Researcher: The target is PTS sugar transporter subunit IIA from Enterococcaceae, or a domain of it: MRQPILILTHGGWGEHLLASIKMIVGAVEEVYEVPLAPEDNLNDYIERVDQRIKALTWSDQLLILTDIKGGTTSNVALRLSREYQILAISGLNTALLLEAIMKQTAPFTESTGQELLAASQANNVILEIPKIN

The starting nanobody is: EVQLVESGGGLVQPGGSLRLSCAASGYTFSTYTNGWYRQAPGKGREFVAAIFPKGFIYYADSVKGRFTISRDNSKNTVYLQMNSLRAEDTAVYYCAALNFSPGGSDYWGQGTQVTVSS

A model of the two together, with the target as the first chain:
């Protein structure tokens, strides 16, 4: 059974990232987003994230992917880690989400965070421009 | 019913090669993601490589450039060619047929041991 992945973003762009991932994998299950809207205050956002977490079932740690370190989304994930066993990783991108999806087949454990971070970082490269004769 | 049986594991020296096979029955490749996962003692199951239903191939960073996943539809078999093997590749290797659609079922083989040791 697939472990859920929760995505927290400013402005809700995670849905478009997920659509791009589906072009690669075909279909994806158990990936959910709670977007931070411009009108949200912190308490309302915490409550919406908390309500989404309460609707999920997982083993070991709940994986939360946030858009940016130090932003409201990451701070909310850290705040809720006082109440839930959460593995939170900032810097949501295509490689991070795809690797997380491939790992949904088993519980997200203590070592999962470093594995996901390594996969994400390895895909940030300067592309070589070939010489043209 | 879908059944997956791995073979081709064994003991090999560092730098060596092995080819794993996964004989599949009970499904067509177009419905499932065909993948290889591995599990070292005391660790969780780790993603290695996959062929998605639409034909894209994805590798874990740790094996990229050394491992090649392929499939042969006429033999209903998925392969993992493992080159330049390292001690860190030592694990039980599992093939999988994964359905990422809602309500889809996943199928796993029993695993084959790969040991890289001098």
């Amino acid at each position: 059974m697939r472990q859920p992945i929760l995505i927290l973003t400013h402005g809700g762009w995670g849905e478009h990232l997920l659509a791009s991932i589906k072009m690669i994998v075909g279909a994806v299950e158990e990936v959910y987003e709670v977007p931070l809207a411009p009108e949200d205050n912190l308490n309302d956002y915490i409550e919406r994230v908390d309500q989404r977490i309460k609707a999920l079932t997982w083993s070991d740690q709940l994986l939360i992917l946030t858009d940016i370190k130090g932003g409201t989304t990451s701070n909310v994930a850290l705040r809720l880690s006082r109440e839930y066993q959460i593995l939170a990783i900032s810097g949501l991108n295509t490689a991070l989400l795809l690797e997380a999806i491939m790992k949904q087949t088993a519980p997200f454990t203590e070592s999962t965070g470093q594995e996901l971070l390594a996969a994400s970082q390895a895909n940030n490269v300067i592309l070589e421009i070939p010489k043209i004769n | 019913e879908v059944q997956l049986v791995e073979s081709g594991g064994g003991l090999v020296q560092p730098g060596g090669s092995l080819r794993l096979s996964c004989a599949a029955s009970g499904y067509t490749f177009s419905t499932y993601t065909n993948g290889w996962y591995r599990q070292a003692p005391g660790k969780g199951r780790e993603f290695v490589a996959a062929i998605f239903p639409k034909g894209f191939i994805y590798y874990a960073d740790s094996v990229k450039g050394r491992f090649t996943i392929s499939r042969d539809n006429s033999k209903n078999t998925v392969y993992l060619q493992m080159n330049s093997l390292r001690a860190e590749d030592t694990a039980v290797y599992y093939c999988a047929a994964l359905n990422f659609s809602p309500g889809g079922s996943d199928y796993w083989g029993q695993g084959t041991q790969v040991t890289v040791s001098s």

With each chain numbered sequentially, where do they meet?

Modeller: All structures and changes in binding here are computed, not measured. The nanobody covers a hydrophobic helical patch, including target Ile24, Val25, Leu98 and Met102, flanked by loops bearing Arg2 and Thr105. CDR2, CDR3 and the framework all touch it. Each round starts from the parent, the best design so far, and only an improvement replaces it.

Researcher: Does L98Q, in CDR3, compromise recognition of the target?

Modeller: Yes, predicted recognition is severely compromised. Binder Leu98 packs against target Thr105, whereas the glutamine variant has no reliable pose. A polar amide probably makes a poor replacement for that nonpolar contact.

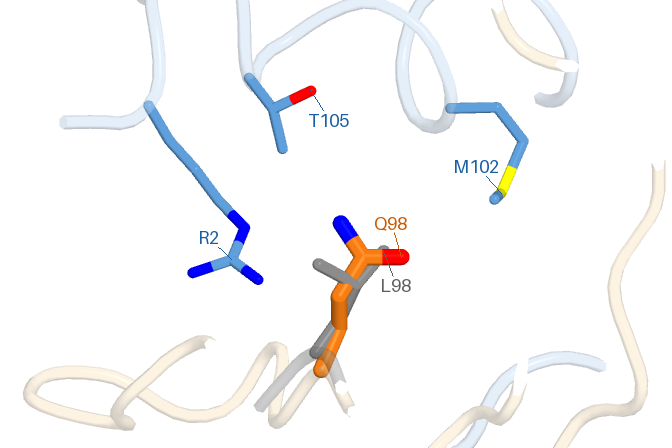
L98Q near target Arg2, Met102 and Thr105, with the old side chain gray, the new one orange and target residues blue. Only one of the repeated predictions is pictured each time, with dashes for its possible hydrogen bonds; the discussion ignores those that don't recur across predictions.

Researcher: Would you expect F52M with P53I, both in CDR2, to loosen the binder's hold?

Modeller: Yes, it should loosen greatly. Binder Phe52 lies against target Ile24, Val25 and Met102, while Pro53 only grazes Val25. The variant finds no convincing placement. Losing the flat ring may be responsible, but so may losing proline's backbone constraint.

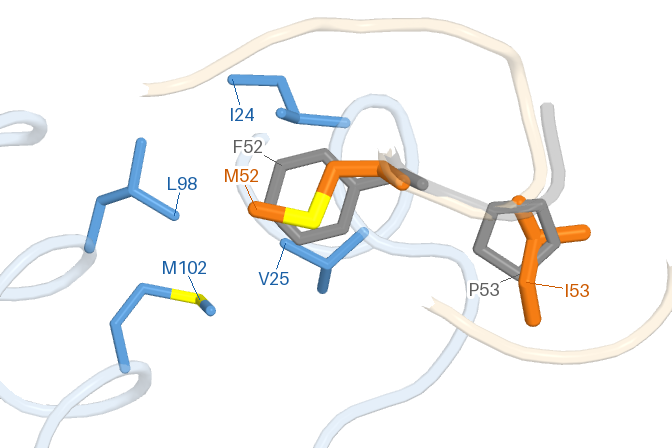
F52M and P53I near target Ile24, Val25, Leu98 and Met102.

Researcher: Rank P102A, in CDR3, against the parent: which binds more strongly?

Modeller: Neither; they look about equivalent in the prediction. Proline and alanine both just brush target Glu29, suggesting this position contributes little. Binder Phe100 gains packing on target Val25, while binder Asp61 loses target Ala122. The parent stays.

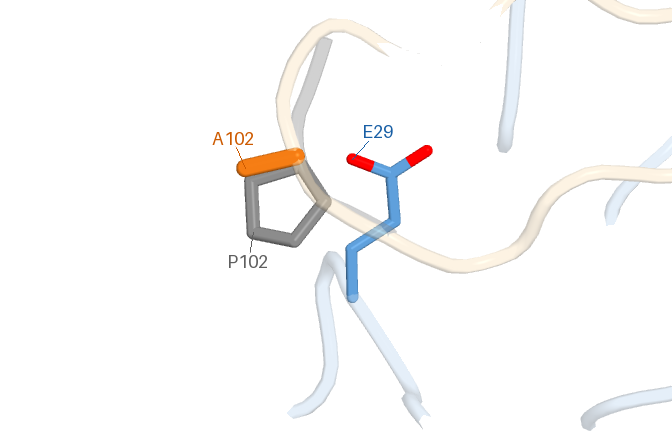
P102A beside target Glu29.

Researcher: Characterise the effect of F52V with F56H, in CDR2.

Modeller: Strongly unfavourable: predicted binding suffers badly. Both phenylalanines rest on target Ile24, and the variant cannot be placed with confidence. Valine is shorter and histidine more polar, so together they probably cover this greasy surface poorly.

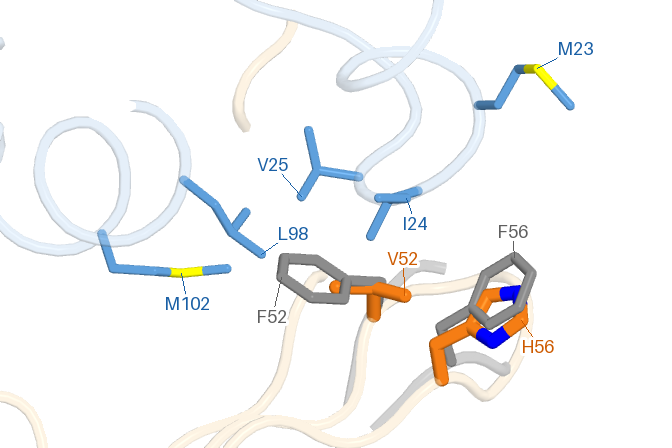
F52V and F56H near target Met23, Ile24, Val25, Leu98 and Met102.

Researcher: Does F52N with F100V, in CDR2 and CDR3, compromise recognition?

Modeller: Yes, heavily, by the prediction. Binder Phe100 contacts target Arg2, Ile101 and Met102, sharing that methionine with Phe52. With both rings gone, no dependable pose emerges, though the loss cannot be assigned to either alone.

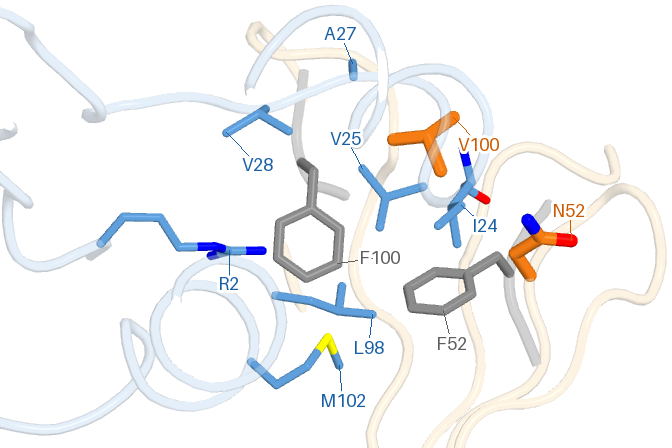
F52N and F100V overlaid on the parent's pose, near target Arg2, Ile24, Val25 and Met102.

Researcher: Would you expect N99Q with D106L, in CDR3, to loosen the hold?

Modeller: Yes, the modelled hold is far looser. Both positions engage target Arg2, Asn99 through a backbone hydrogen bond and Asp106 through a salt bridge. The variant's pose is uncertain. Leucine cannot pair with arginine's charge, which is a plausible cause.

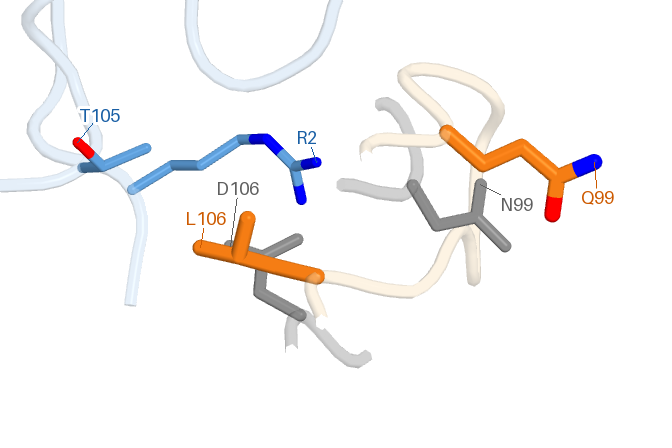
N99Q and D106L near target Arg2 and Thr105.

Researcher: Rank F52Y with D106S against the parent.

Modeller: The parent is predicted to bind far more strongly, and the variant has no trustworthy pose. Tyrosine brings a hydroxyl to the hydrophobic patch at target Ile24 and Val25, while serine gives up the salt bridge to target Arg2. Either could be costly.

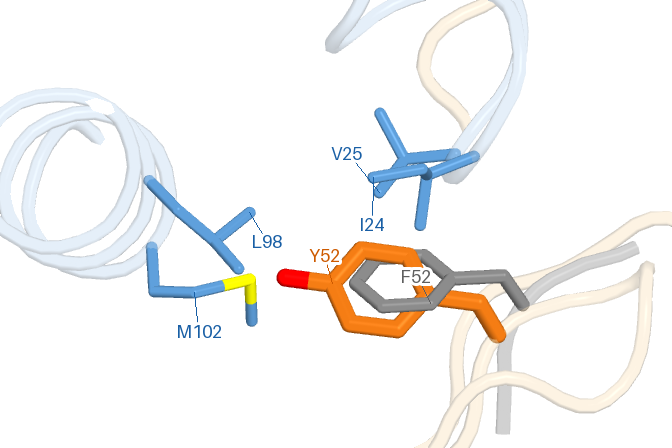
F52Y near target Ile24, Val25, Leu98 and Met102.

Researcher: Characterise F52L with Y58R, in CDR2.

Modeller: Very unfavourable in the prediction. Binder Tyr58 packs on target Leu98 and Met102 and hydrogen bonds to Glu99. Arginine could in principle pair with that glutamate, but no credible complex appears. Removing two aromatics from around target Met102 probably sacrifices too much packing.

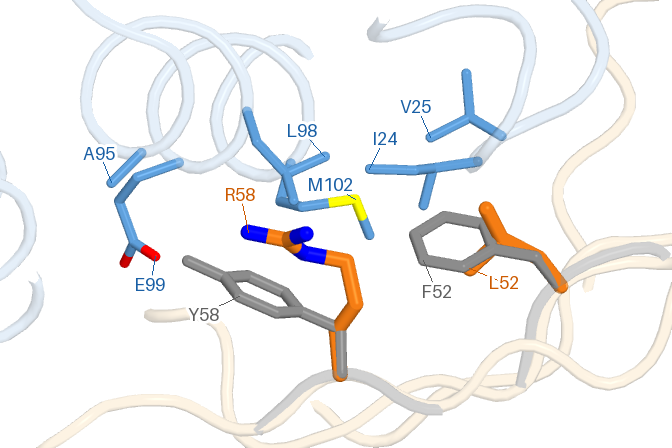
F52L and Y58R overlaid on the parent's pose, near target Ile24, Val25, Leu98, Glu99 and Met102.

Researcher: Does F52Y with S101R compromise recognition?

Modeller: Yes, predicted recognition falls sharply, leaving no reliable pose. Ser101, in CDR3, only skims target Ala27 and Glu29, and arginine adds considerable bulk there. F52Y has now fared badly with two different partners, which implicates the hydroxyl without isolating it.

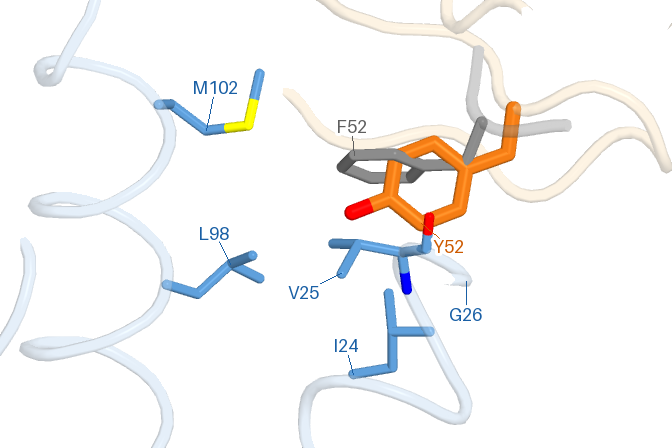
F52Y overlaid on the parent's pose, near target Ile24, Val25, Leu98 and Met102.

Researcher: Would you expect L98Q with G103L, in CDR3, to loosen the hold?

Modeller: Yes, a much looser hold is expected, with no settled pose. Binder Gly103 scarcely touches target Glu29. L98Q is already damaging alone, presumably by disturbing packing on target Thr105, so we learn only that G103L does not rescue it.

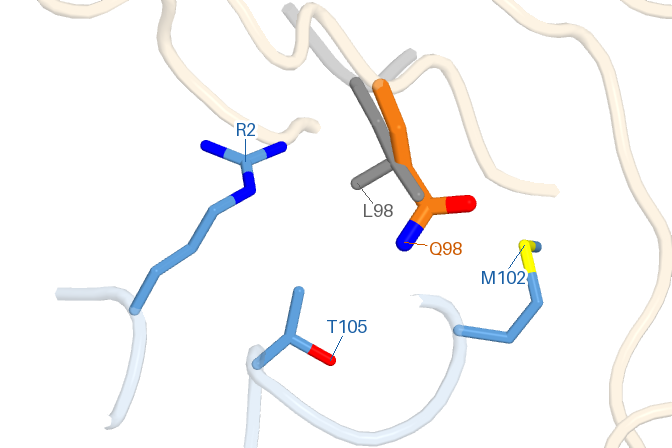
L98Q near target Arg2, Met102 and Thr105.

Researcher: Rank P53M with F56Y, in CDR2, against the parent.

Modeller: Neither leads; predicted binding is about equal. Met53 packs on target Gly26, where proline grazed Val25, and Tyr56 keeps phenylalanine's contact with target Ile24. Binder Phe100 also picks up target Val25 and Ala27. The added contacts bring no clear benefit, so the starting design remains the parent.

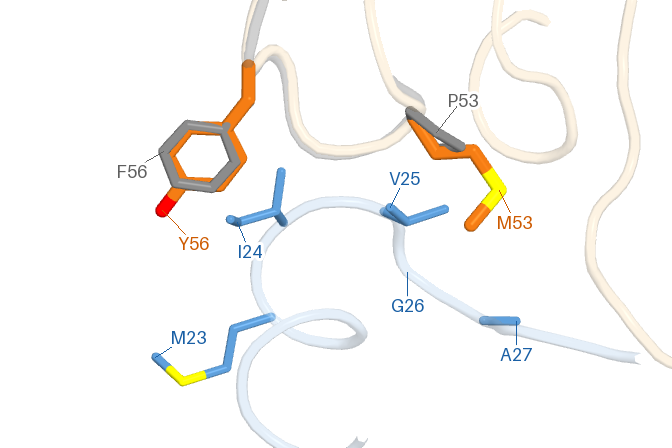
P53M and F56Y near target Ile24, Val25 and Gly26.

Researcher: Characterise Y58W, in CDR2.

Modeller: Favourable: predicted binding improves. Tryptophan keeps tyrosine's packing on target Leu98 and its hydrogen bond to Glu99, and trades Met102 for Ala95 and Asn123. The larger ring seems to span more helical surface while still offering a hydrogen bond donor. This becomes the parent.

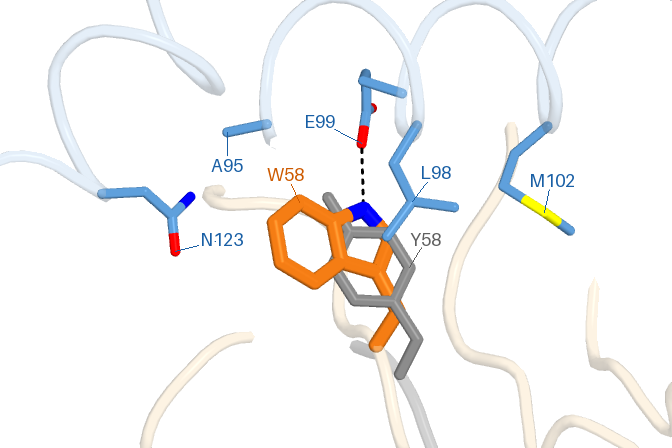
Y58W near target Ala95, Leu98, Glu99, Met102 and Asn123.

Researcher: Does Y59K with F100I, in CDR2 and CDR3, compromise recognition?

Modeller: No, predicted recognition improves. Position 59 makes no steady contact before or after. Ile100 gives up phenylalanine's packing on target Arg2, Ala27, Ile101 and Met102, while binder Asn99 now packs on target Ala27 and hydrogen bonds to its backbone. CDR3 may settle differently, but the contacts do not fully explain the gain. Both substitutions carry forward.

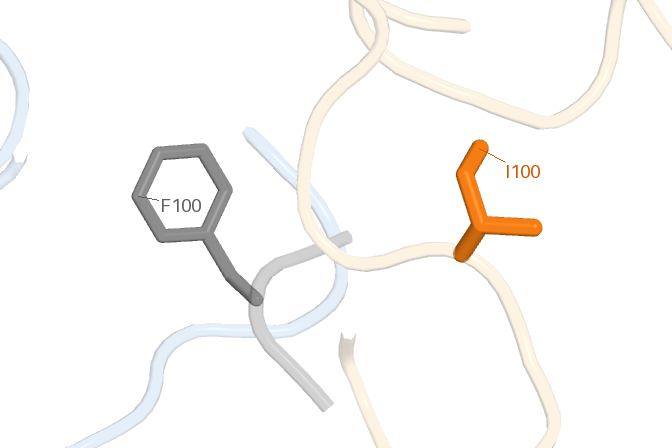
F100I with the old binder overlaid on the new pose, and no target residue close enough to draw.

Researcher: Would you expect K54N with N99Y, in CDR2 and CDR3, to loosen the hold?

Modeller: Yes, the modelled hold loosens. Tyr99 loses asparagine's contacts with target Ala27 and only brushes Arg2, and binder Phe52 slips off target Ile24 and Leu98. There are gains: Asn54 hydrogen bonds to target Ile24's backbone, where lysine grazed Met23, and binder Gly103's backbone bonds to target Glu29. These apparently fail to repay the losses, and the parent stays.

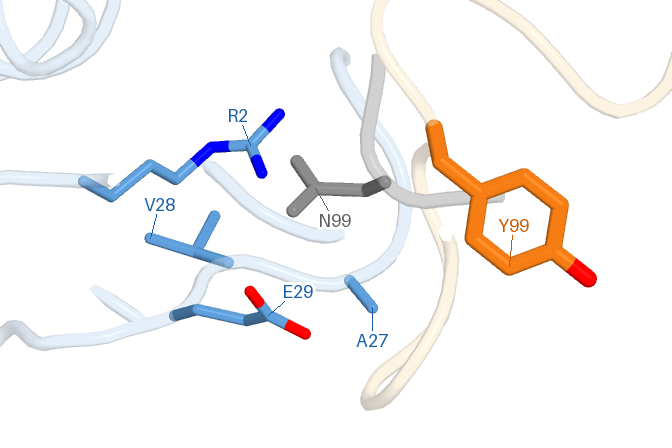
N99Y near target Arg2, Ala27, Val28 and Glu29.

Researcher: Rank F56L with N99M against the parent.

Modeller: The variant appears far stronger in the prediction. Met99 gives up the hydrogen bond to target Ala27 but lies along Arg2, Ala27, Val28 and Glu29, and binder Leu98 gains target Met102. Leu56 merely brushes target Ile24, where phenylalanine packed. A flexible nonpolar chain may follow this loop better than short asparagine or bulky tyrosine, although N99M is not tested alone. Both substitutions join the parent.

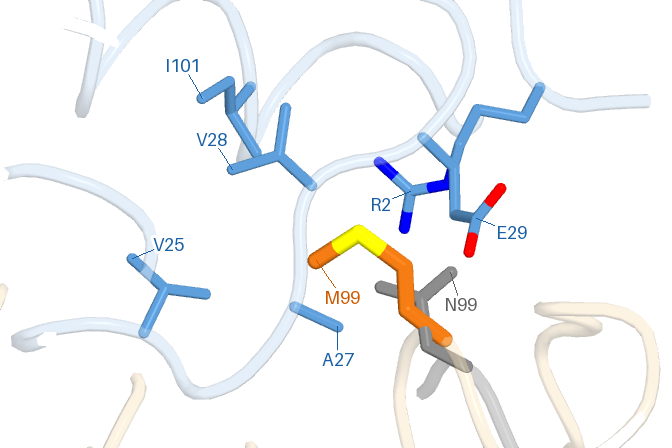
N99M near target Arg2, Ala27, Val28 and Glu29.

Researcher: Characterise L56N with D106R.

Modeller: Highly unfavourable: predicted binding collapses, with no dependable pose, so the parent stays. Asparagine replaces a leucine that hardly touches target Ile24. The likelier cause is Arg106, which puts a positive charge where aspartate paired with target Arg2.

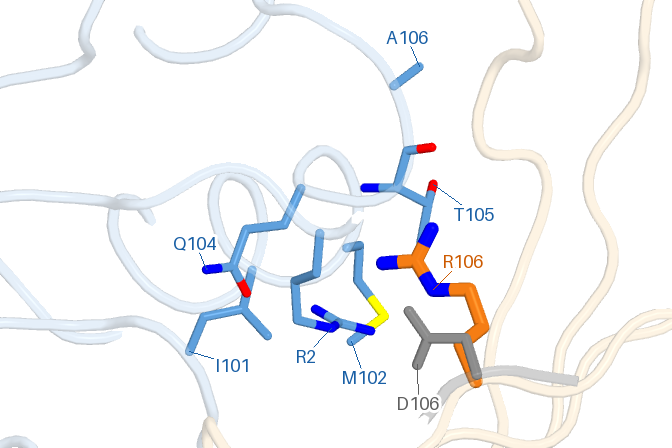
D106R overlaid on the parent's pose, near target Arg2, Ile101 and Thr105.

Researcher: Which design is best overall?

Modeller: The one carrying F56L, Y58W, Y59K, N99M and F100I. It has a confidently modelled interface and is predicted to bind far better than the start.

Its sequence is: EVQLVESGGGLVQPGGSLRLSCAASGYTFSTYTNGWYRQAPGKGREFVAAIFPKGLIWKADSVKGRFTISRDNSKNTVYLQMNSLRAEDTAVYYCAALMISPGGSDYWGQGTQVTVSS

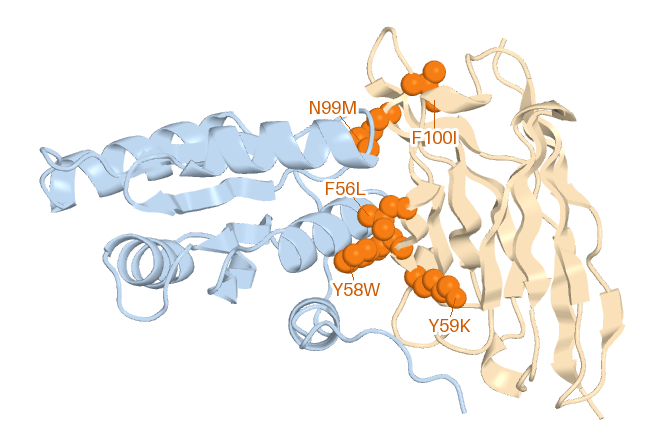
The final complex, with the target pale blue, the binder pale orange and side chains that differ from the start as orange spheres.

Researcher: What does this target want from a binder?

Modeller: The predictions favour hydrophobic coverage with a few well-placed polar contacts. Binder Phe52 covers target Ile24, Val25, Leu98 and Met102. Trp58 supplies a broad ring and a donor for target Glu99, binder Leu98 adds nonpolar packing on target Met102, and flexible Met99 follows the target's Ala27 to Glu29 loop. Acidic Asp106 pairs with target Arg2.

Around these, binder Thr33 and Tyr37 hydrogen bond to the backbones of target Val25 and Met102, respectively, while binder Pro53, Phe47 and Trp108 pack on target Val25, Met102 and Thr105, in that order. Binder positions 56 and 100 need not be aromatic.

The predictions argue against glutamine at binder position 98 and, less firmly, tyrosine at 99. They also favour keeping Phe52 and Asp106: every variant replacing either fares far worse, though always with a second substitution present.